Client: My target is a heavy metal-binding domain-containing protein from Enterococcaceae: MSTHEQNQDYYVKEILLSTGNVNRPYIVRDIAFATETFDLDVFNESSDLNELLSGVKQQLKERAASYGASAVINCHFDHNHINDGEHKYIKIFAYGTIVQYTQTTIG

The starting design is a 68-residue minibinder: MIKVEIDFISKKGKVKTARLELPDSLSHEEVIQRVGEFASKKFKELLASGFDVDKAVAGRIEYSPANQ

Backbone model:
């Protein structure tokens, strides 16, 4: 029986993405990877990097949600140029640490 | 030691696997950080070689039960 079914627990919008660390207890679940490709012209014309990165950010969150996790921390976003002879592309590569907070009840 | 394999999958479904070994003394978060850095470097190398990576998946991470 597959455990991949998570229709009832779609919490993607609530997953925190952070490019830094956190000072909270947590367990590490896995690494998340994401990639996306844009035409160079589309990438250069975008004035809002957050909008441009929304696809890879969503992928990271979806991966974390499949673990029931709290956040993806220490996220890194890289871009790479690809030339296939006729077109130039920007390929985004992103990764981060999927963590689940272990809540401290002392607070 | 901790053995990590990362599968890089092209748009046409071809797979190239990169392998990394890390000291057991690293925490889980240090392992993940090192794996991410390694994967990013390999991603760049593969693109430069003409392999059009569509996705990357941690194929297998073999590590001890959780240490902090």
């Amino acid at each position: 029986m597959s455990t991949h079914e998570q229709n009832q627990d779609y919490y993607v919008k609530e997953i925190l993405l952070s490019t830094g660390n956190v000072n909270r207890p947590y367990i590490v679940r896995d690494i998340a990877f994401a990639t996306e490709t844009f035409d160079l012209d589309v990438f250069n014309e975008s004035s809002d990097l957050n909008e441009l990165l929304s696809g890879v950010k969503q992928q990271l969150k979806e991966r974390a949600a499949s673990y029931g996790a709290s956040a993806v921390i220490n996220c890194h976003f890289d871009h790479n140029h690809i030339n296939d002879g006729e077109h130039k592309y920007i390929k985004i590569f992103a990764y981060g640490t999927i963590v689940q907070y272990t809540q401290t009840t002392i607070g | 030691m901790i053995k990590v394999e990362i599968d890089f999958i092209s748009k046409k479904g071809k797979v190239k696997t990169a392998r990394l070994e890390l000291p057991d003394s690293l925490s889980h978060e240090e392992v993940i950080q090192r794996v991410g850095e390694f994967a990013s470097k390999k991603f760049k190398e593969l693109l430069a070689s003409g392999f059009d990576v569509d996705k990357a998946v941690a194929g297998r991470i073999e590590y001890s039960p959780a240490n902090q």

What does the site look like?

Consultant: Every structure and binding effect here, however believable, is computed rather than measured. The site lies mostly on strands, where the target's Ile31, Phe33, Phe93 and Tyr95 form a hydrophobic patch, accompanied by the charged Asp30, Asp78 and Lys91. The binder lays its first helix across it, from His28 to Leu47. A binder loop holds the target's Lys91 through Asp52 and the backbone of Val53, while binder strand residues Ile6 and Ala56 meet the target's Phe33.

Client: What does S40A do, in the helix?

Consultant: It is favored by the calculation and becomes the reference, the design to beat. Ser40 hydrogen-bonds to the target's Asp78 and rests on its Phe93. Alanine gives up that bond but touches both Phe93 and Tyr95, suggesting that a small nonpolar group suits these rings.

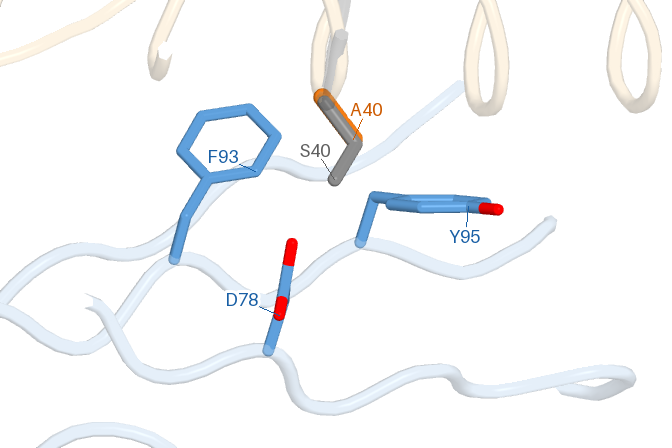
S40A is shown with the old side chain in gray, the new one in orange, and the target's Asp78, Phe93 and Tyr95 in blue. These views use one predicted model apiece and draw its polar contacts as dashes; the text goes by what most predictions agree on, which may be fewer bonds.

Client: And F43A, one turn along?

Consultant: The calculation strongly disfavors it. Phe43 lies against the target's Thr35, Lys91 and Phe93, and with alanine the binder has no reliable placement. A methyl group probably cannot replace the broad surface of the ring.

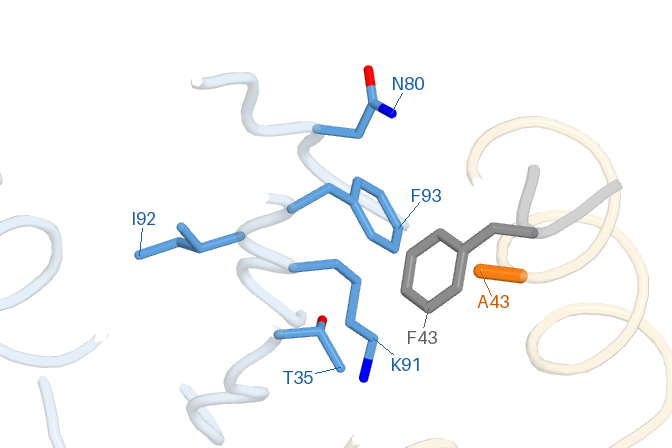
F43A is shown with the target's Thr35, Lys91 and Phe93.

Client: How about A58P, in the third strand?

Consultant: This design is favored and takes over as the reference. Ala58 only grazes the target's Asp30, Ile31 and Phe33, whereas proline settles against Ile31 and Phe33. Its extra carbons plausibly cover more of the hydrophobic patch.

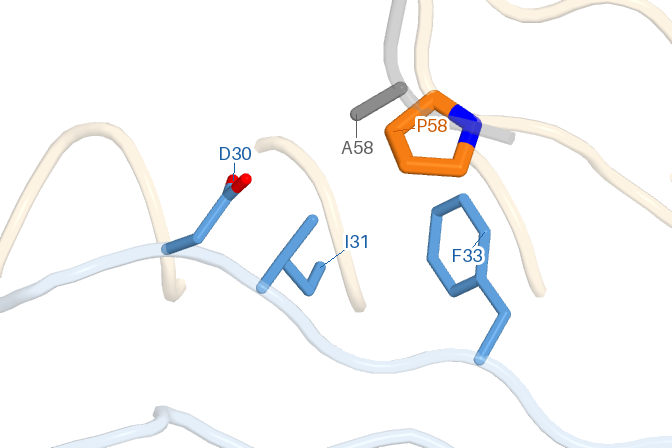
A58P appears beside the target's Asp30, Ile31 and Phe33.

Client: What happens with L47Y?

Consultant: It is heavily disfavored. From the helix, Leu47 nestles against the target's Asn80, Ile82 and Lys91, but the tyrosine design yields no trustworthy complex. A longer, rigid ring may fit poorly where the branched leucine sits.

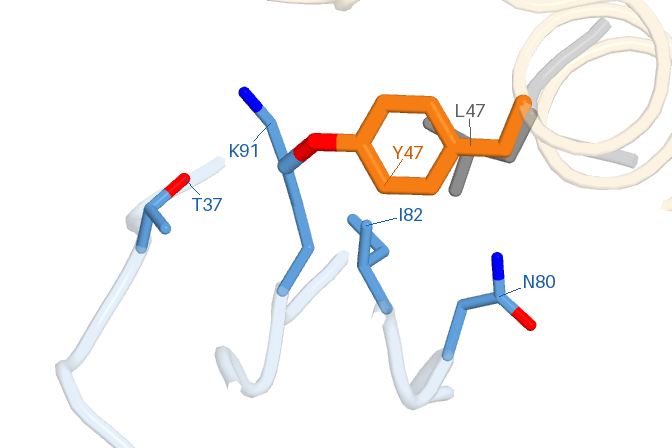
L47Y is drawn with the target's Asn80, Ile82 and Lys91.

Client: And A39F, in the middle of the helix?

Consultant: The calculation disfavors it by a wide margin. Ala39 already touches the target's Phe33 and Phe93, and phenylalanine adds Tyr95. However, the binder's Ala40 and Ala56 lose contact with Phe93, while its Lys44 gains one. The ring seems to disturb a close fit.

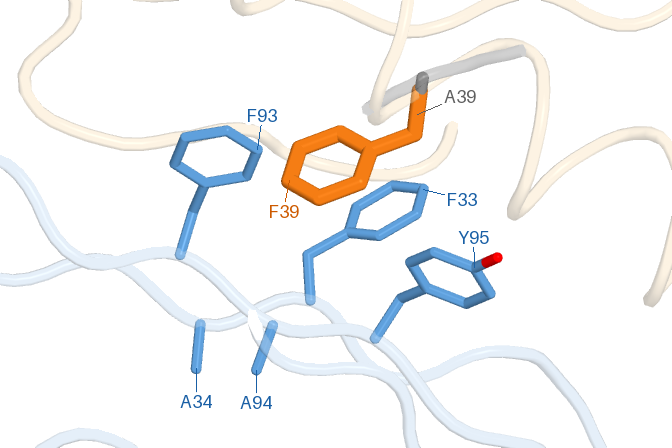
A39F is shown among the target's Phe33, Phe93 and Tyr95.

Client: What about E29V, early in the helix?

Consultant: The calculation is about indifferent, so Glu29 stays. Glutamate hydrogen-bonds to the target's Tyr26 and leans on both Tyr26 and Val28. Valine keeps the packing without the bond, which suggests that the bond adds little.

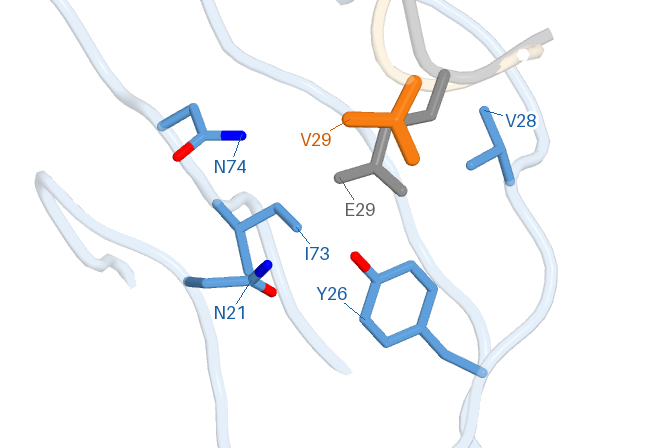
E29V appears with the target's Tyr26 and Val28.

Client: How does K44Y fare?

Consultant: It is strongly disfavored. Lys44, on the helix, only brushes the target's Asn80, yet tyrosine leaves the binder without a dependable position. So faint an original contact does not explain so large a loss.

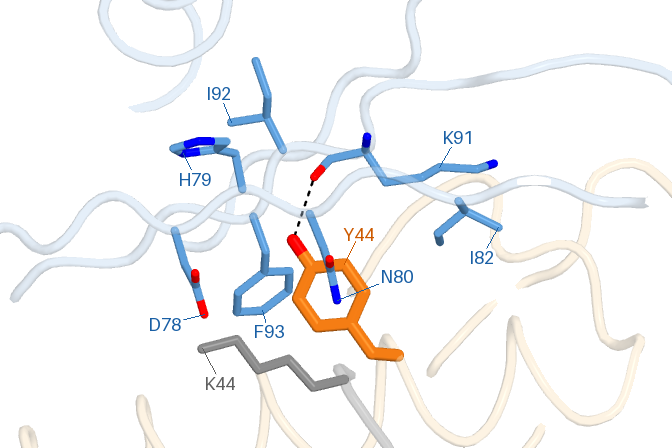
K44Y is drawn near the target's Asp78, Asn80 and Phe93.

Client: What does P58K do?

Consultant: The calculation favors it, making this the new reference. Like proline, Lys58 lies against the target's Ile31 and Phe33, and it adds a salt bridge to Asp30. Lysine probably serves both surfaces, with a hydrocarbon stem for the patch and a positive tip for the acid.

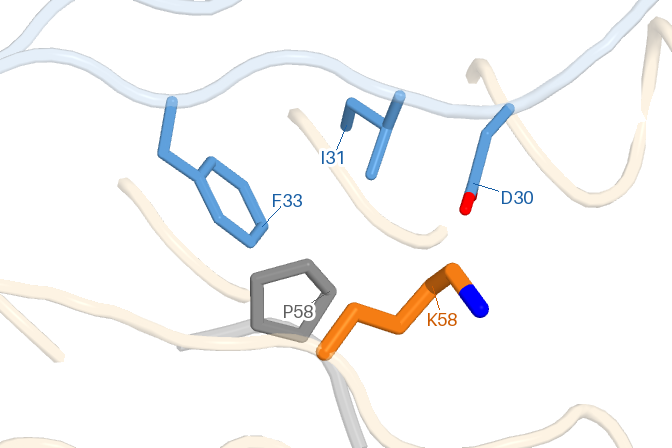
P58K is shown with the target's Asp30, Ile31 and Phe33.

Client: And K55D, on the same strand?

Consultant: That design is disfavored. Either residue merely skims the target's Thr35, but other contacts shift. The binder's Val57 gains the target's Phe33 and Phe93, while Ile6 and Ala56 lose Phe33 and Lys58 loses its salt bridge. Reversing the charge may change how the strand sits.

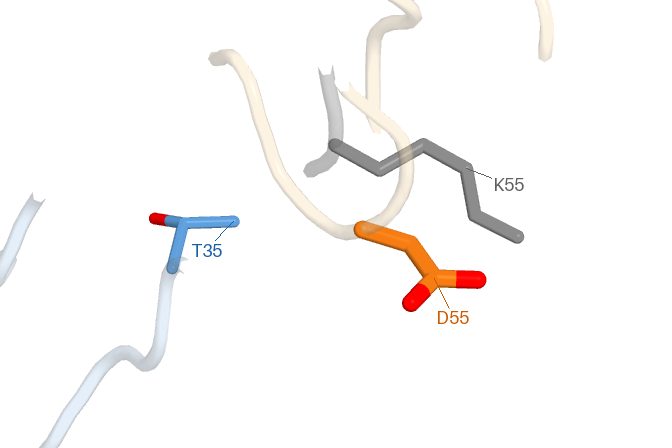
K55D appears beside the target's Thr35.

Client: What about Q33V+D52Q, in the helix and loop?

Consultant: The pair is sharply disfavored. The binder's Gln33 has no consistent target contact, while Asp52 forms a salt bridge with the target's Lys91. With both mutated, no convincing complex emerges. Losing the charge pair is a plausible cause, but neither mutation is seen alone.

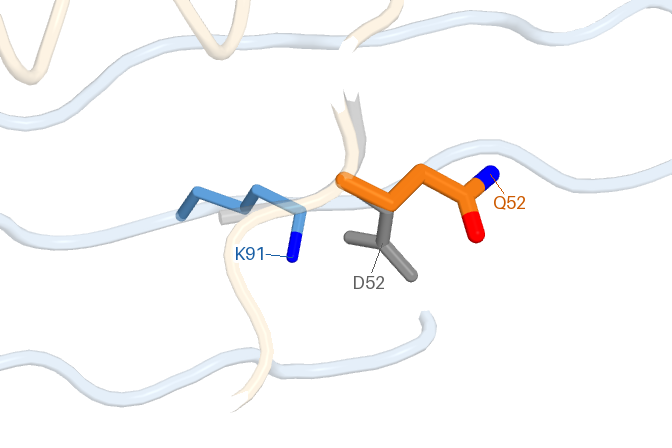
D52Q is overlaid on the earlier design's pose, with the target's Lys91.

Client: How does G36M+A56V come out?

Consultant: The calculation disfavors it. Gly36, in the helix, hardly reaches the target's Ile31 and Tyr95; methionine contacts both, plus Gly96 and Thr97. Val56 keeps alanine's contacts with the target's Phe33 and Phe93. Meanwhile the binder's Ile6, Glu29 and Ala39 lose their packing against Phe33, Tyr26 and Phe93, respectively. Added bulk may unseat these residues, though either mutation could be responsible.

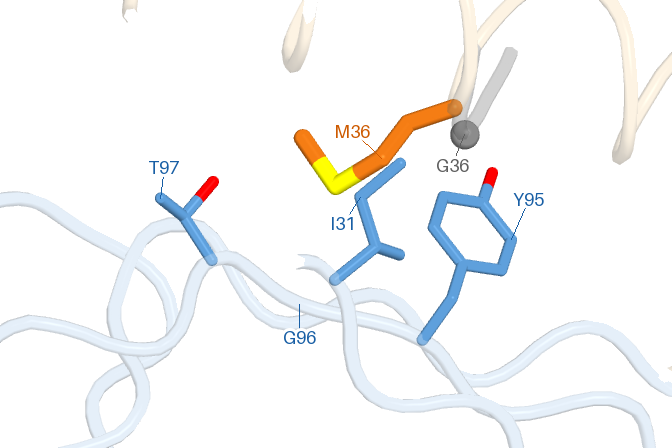
G36M is shown with the target's Ile31, Tyr95, Gly96 and Thr97.

Client: And H28V?

Consultant: It comes out roughly level, and the reference keeps His28. Histidine and valine at this helix position both rest against the target's Val28, so that contact apparently does not need a ring.

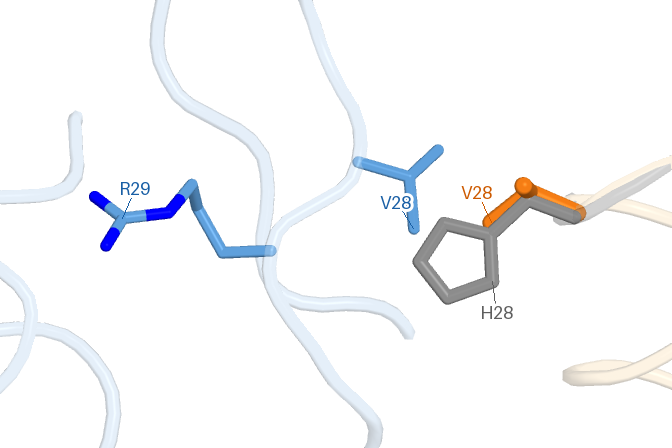
H28V is drawn with the target's Val28 and Arg29.

Client: What does G36A do?

Consultant: It is strongly disfavored by the calculation. Alanine presses on the target's Ile31 and Tyr95, which glycine only grazes, and the binder's Ala39 loses the target's Phe93. Glycine may let the helix lie close to the strands. Size alone cannot set the penalty, though, since the double mutant with methionine suffers less.

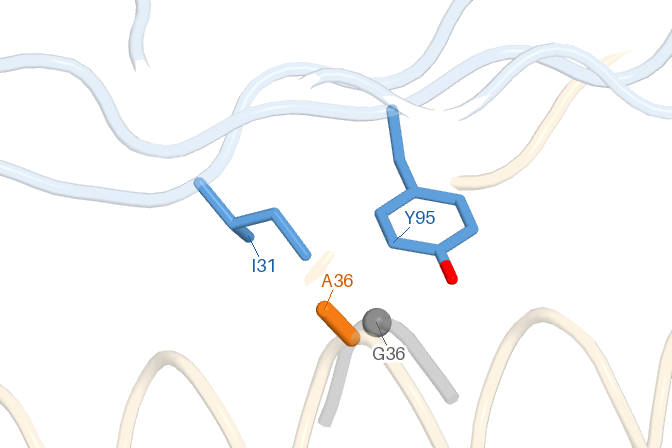
G36A appears with the target's Ile31 and Tyr95.

Client: What about F43Y+L47W?

Consultant: Together they are heavily disfavored. In the reference, Phe43 contacts the target's Lys91 and Phe93, and Leu47 its Asn80, Ile82 and Lys91. The mutant cannot be placed with confidence. Crowding would agree with the L47Y result, but the effect of Tyr43 alone is unknown.

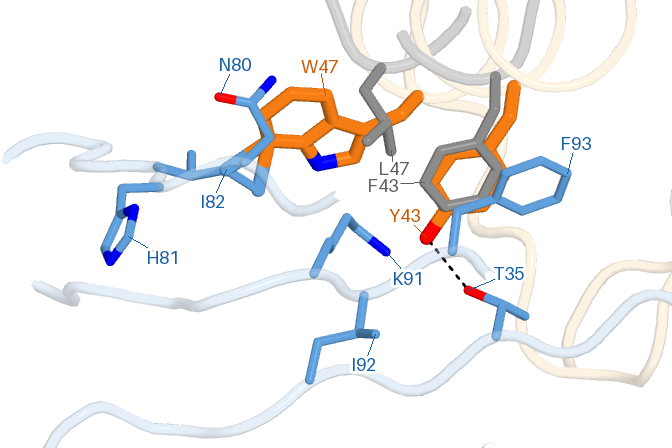
F43Y+L47W is shown with the target's Asn80, Ile82, Lys91 and Phe93.

Client: And V35M+A40S, both in the helix?

Consultant: The calculation favors this design, and both mutations enter the reference. Met35 meets the target's Ile31 as valine does, and Ser40 keeps alanine's contacts with Phe93 and Tyr95. The binder's Lys58 also gains packing against the target's Asp30. These small differences do not clearly explain the gain, and neither mutation can take the credit alone.

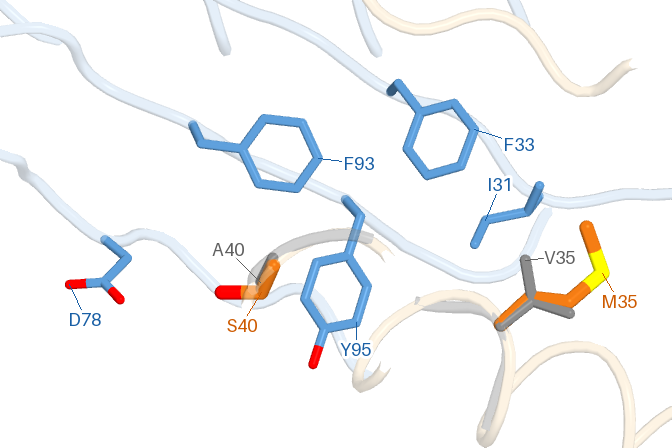
V35M+A40S is drawn with the target's Ile31, Phe93 and Tyr95.

Client: How does S40F fare?

Consultant: It is disfavored. Phenylalanine retains serine's contacts with the target's Phe93 and Tyr95 and adds His76, Phe77 and Asp78, but the binder's Ile32 loses the target's Val28. A large group here may tilt the helix at a cost further along.

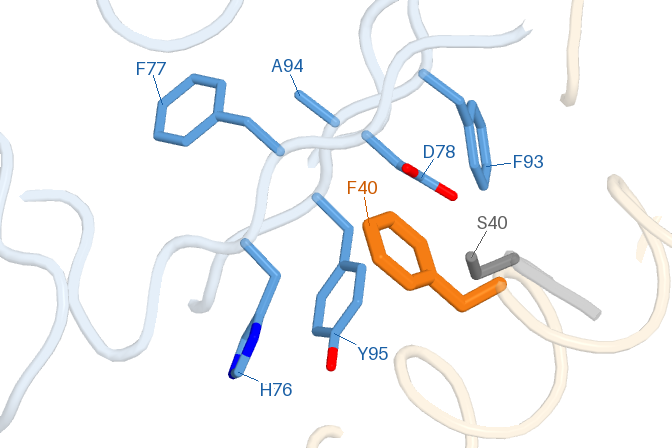
S40F appears among the target's His76, Phe77, Asp78, Phe93 and Tyr95.

Client: What about V57T, in the third strand?

Consultant: The calculation disfavors it. Both side chains scarcely reach the target's Phe33, but the binder's His28 loses a hydrogen bond to the backbone of the target's Arg29. The local contacts offer no clear explanation.

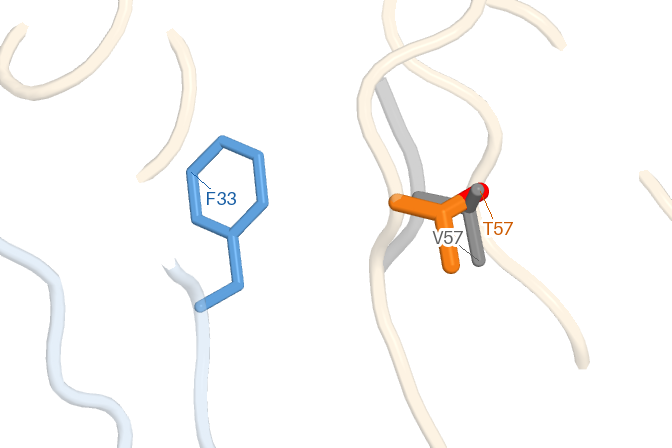
V57T is shown beside the target's Phe33.

Client: And H28D+S40I?

Consultant: This pair is disfavored by a large margin. Asp28 still touches the target's Val28 but lacks histidine's bond to the Arg29 backbone. Ile40 adds the target's His76 to serine's contacts with Phe93 and Tyr95. Since H28V is tolerated, the new negative charge or the bulk at position 40 seems a likelier cause than losing histidine itself.

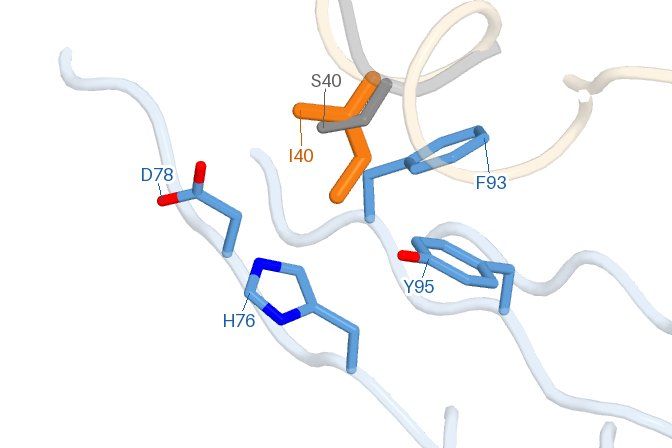
S40I is drawn with the target's His76, Phe93 and Tyr95.

Client: What does G36E do?

Consultant: The calculation strongly disfavors it. Gly36 sits just within reach of the target's Ile31 and Tyr95, and glutamate gives no credible bound arrangement. It probably forces a charge into a tight, largely nonpolar space.

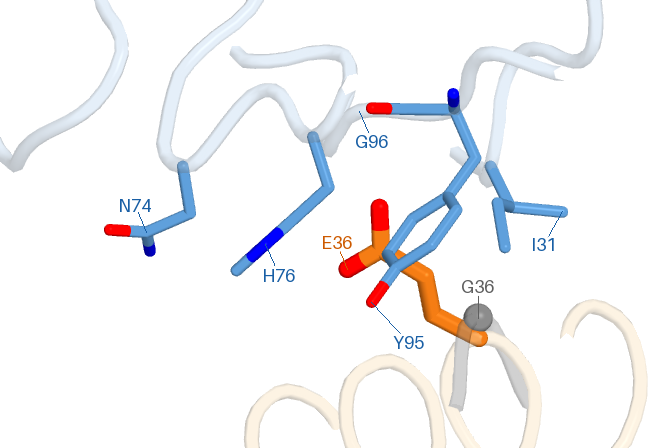
G36E is overlaid on the earlier design's pose, with the target's Ile31 and Tyr95.

Client: Which design is best overall?

Consultant: It is the reference that emerges from V35M+A40S: MIKVEIDFISKKGKVKTARLELPDSLSHEEVIQRMGEFASKKFKELLASGFDVDKAVKGRIEYSPANQ

With serine restored at position 40, it differs from the start only by V35M+A58K. The calculation strongly favors it over the starting design, and its interface is predicted with confidence.

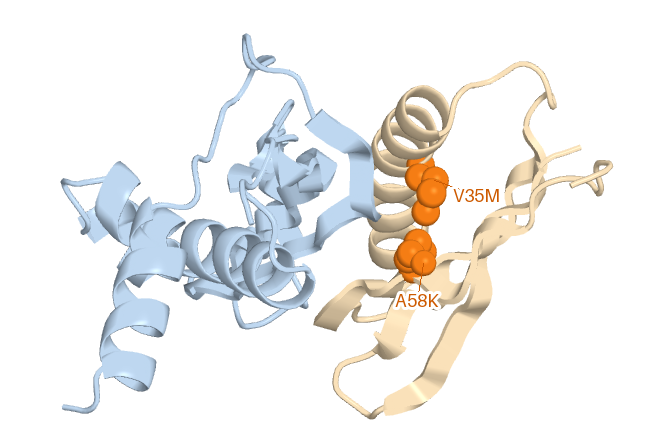
The final complex shows the target in pale blue and the binder in pale orange, with the changed side chains, Met35 and Lys58, as orange spheres.

Client: So what does this target want from a binder?

Consultant: The predictions favor a closely fitting helix with hydrophobic side chains along it: Ile32 and Met35 on the target's Ile31, Phe43 on its Phe93 and Lys91, and Leu47 by its Ile82. Between these they favor small binder residues, namely glycine at 36, alanine at 39, and alanine or serine at 40. The binder's Ile6 and Ala56 help cover the target's Phe33.

Around that core, they favor complementary charges, with the binder's Lys58 paired to Asp30, its Asp52 to Lys91 and, in the final model, its Lys44 to Asp78. The binder's Val53 and Asp54 add backbone hydrogen bonds to the target's Lys91 and Thr35, and binder positions 28 and 29 each tolerate valine.

The predictions argue against shrinking Phe43, adding a side chain at 36, placing aromatic rings at 39, 40, 44 or 47, and making K55D or V57T in the strand. Extra contacts at one position tend to be disfavored when they cost the binder its fit elsewhere.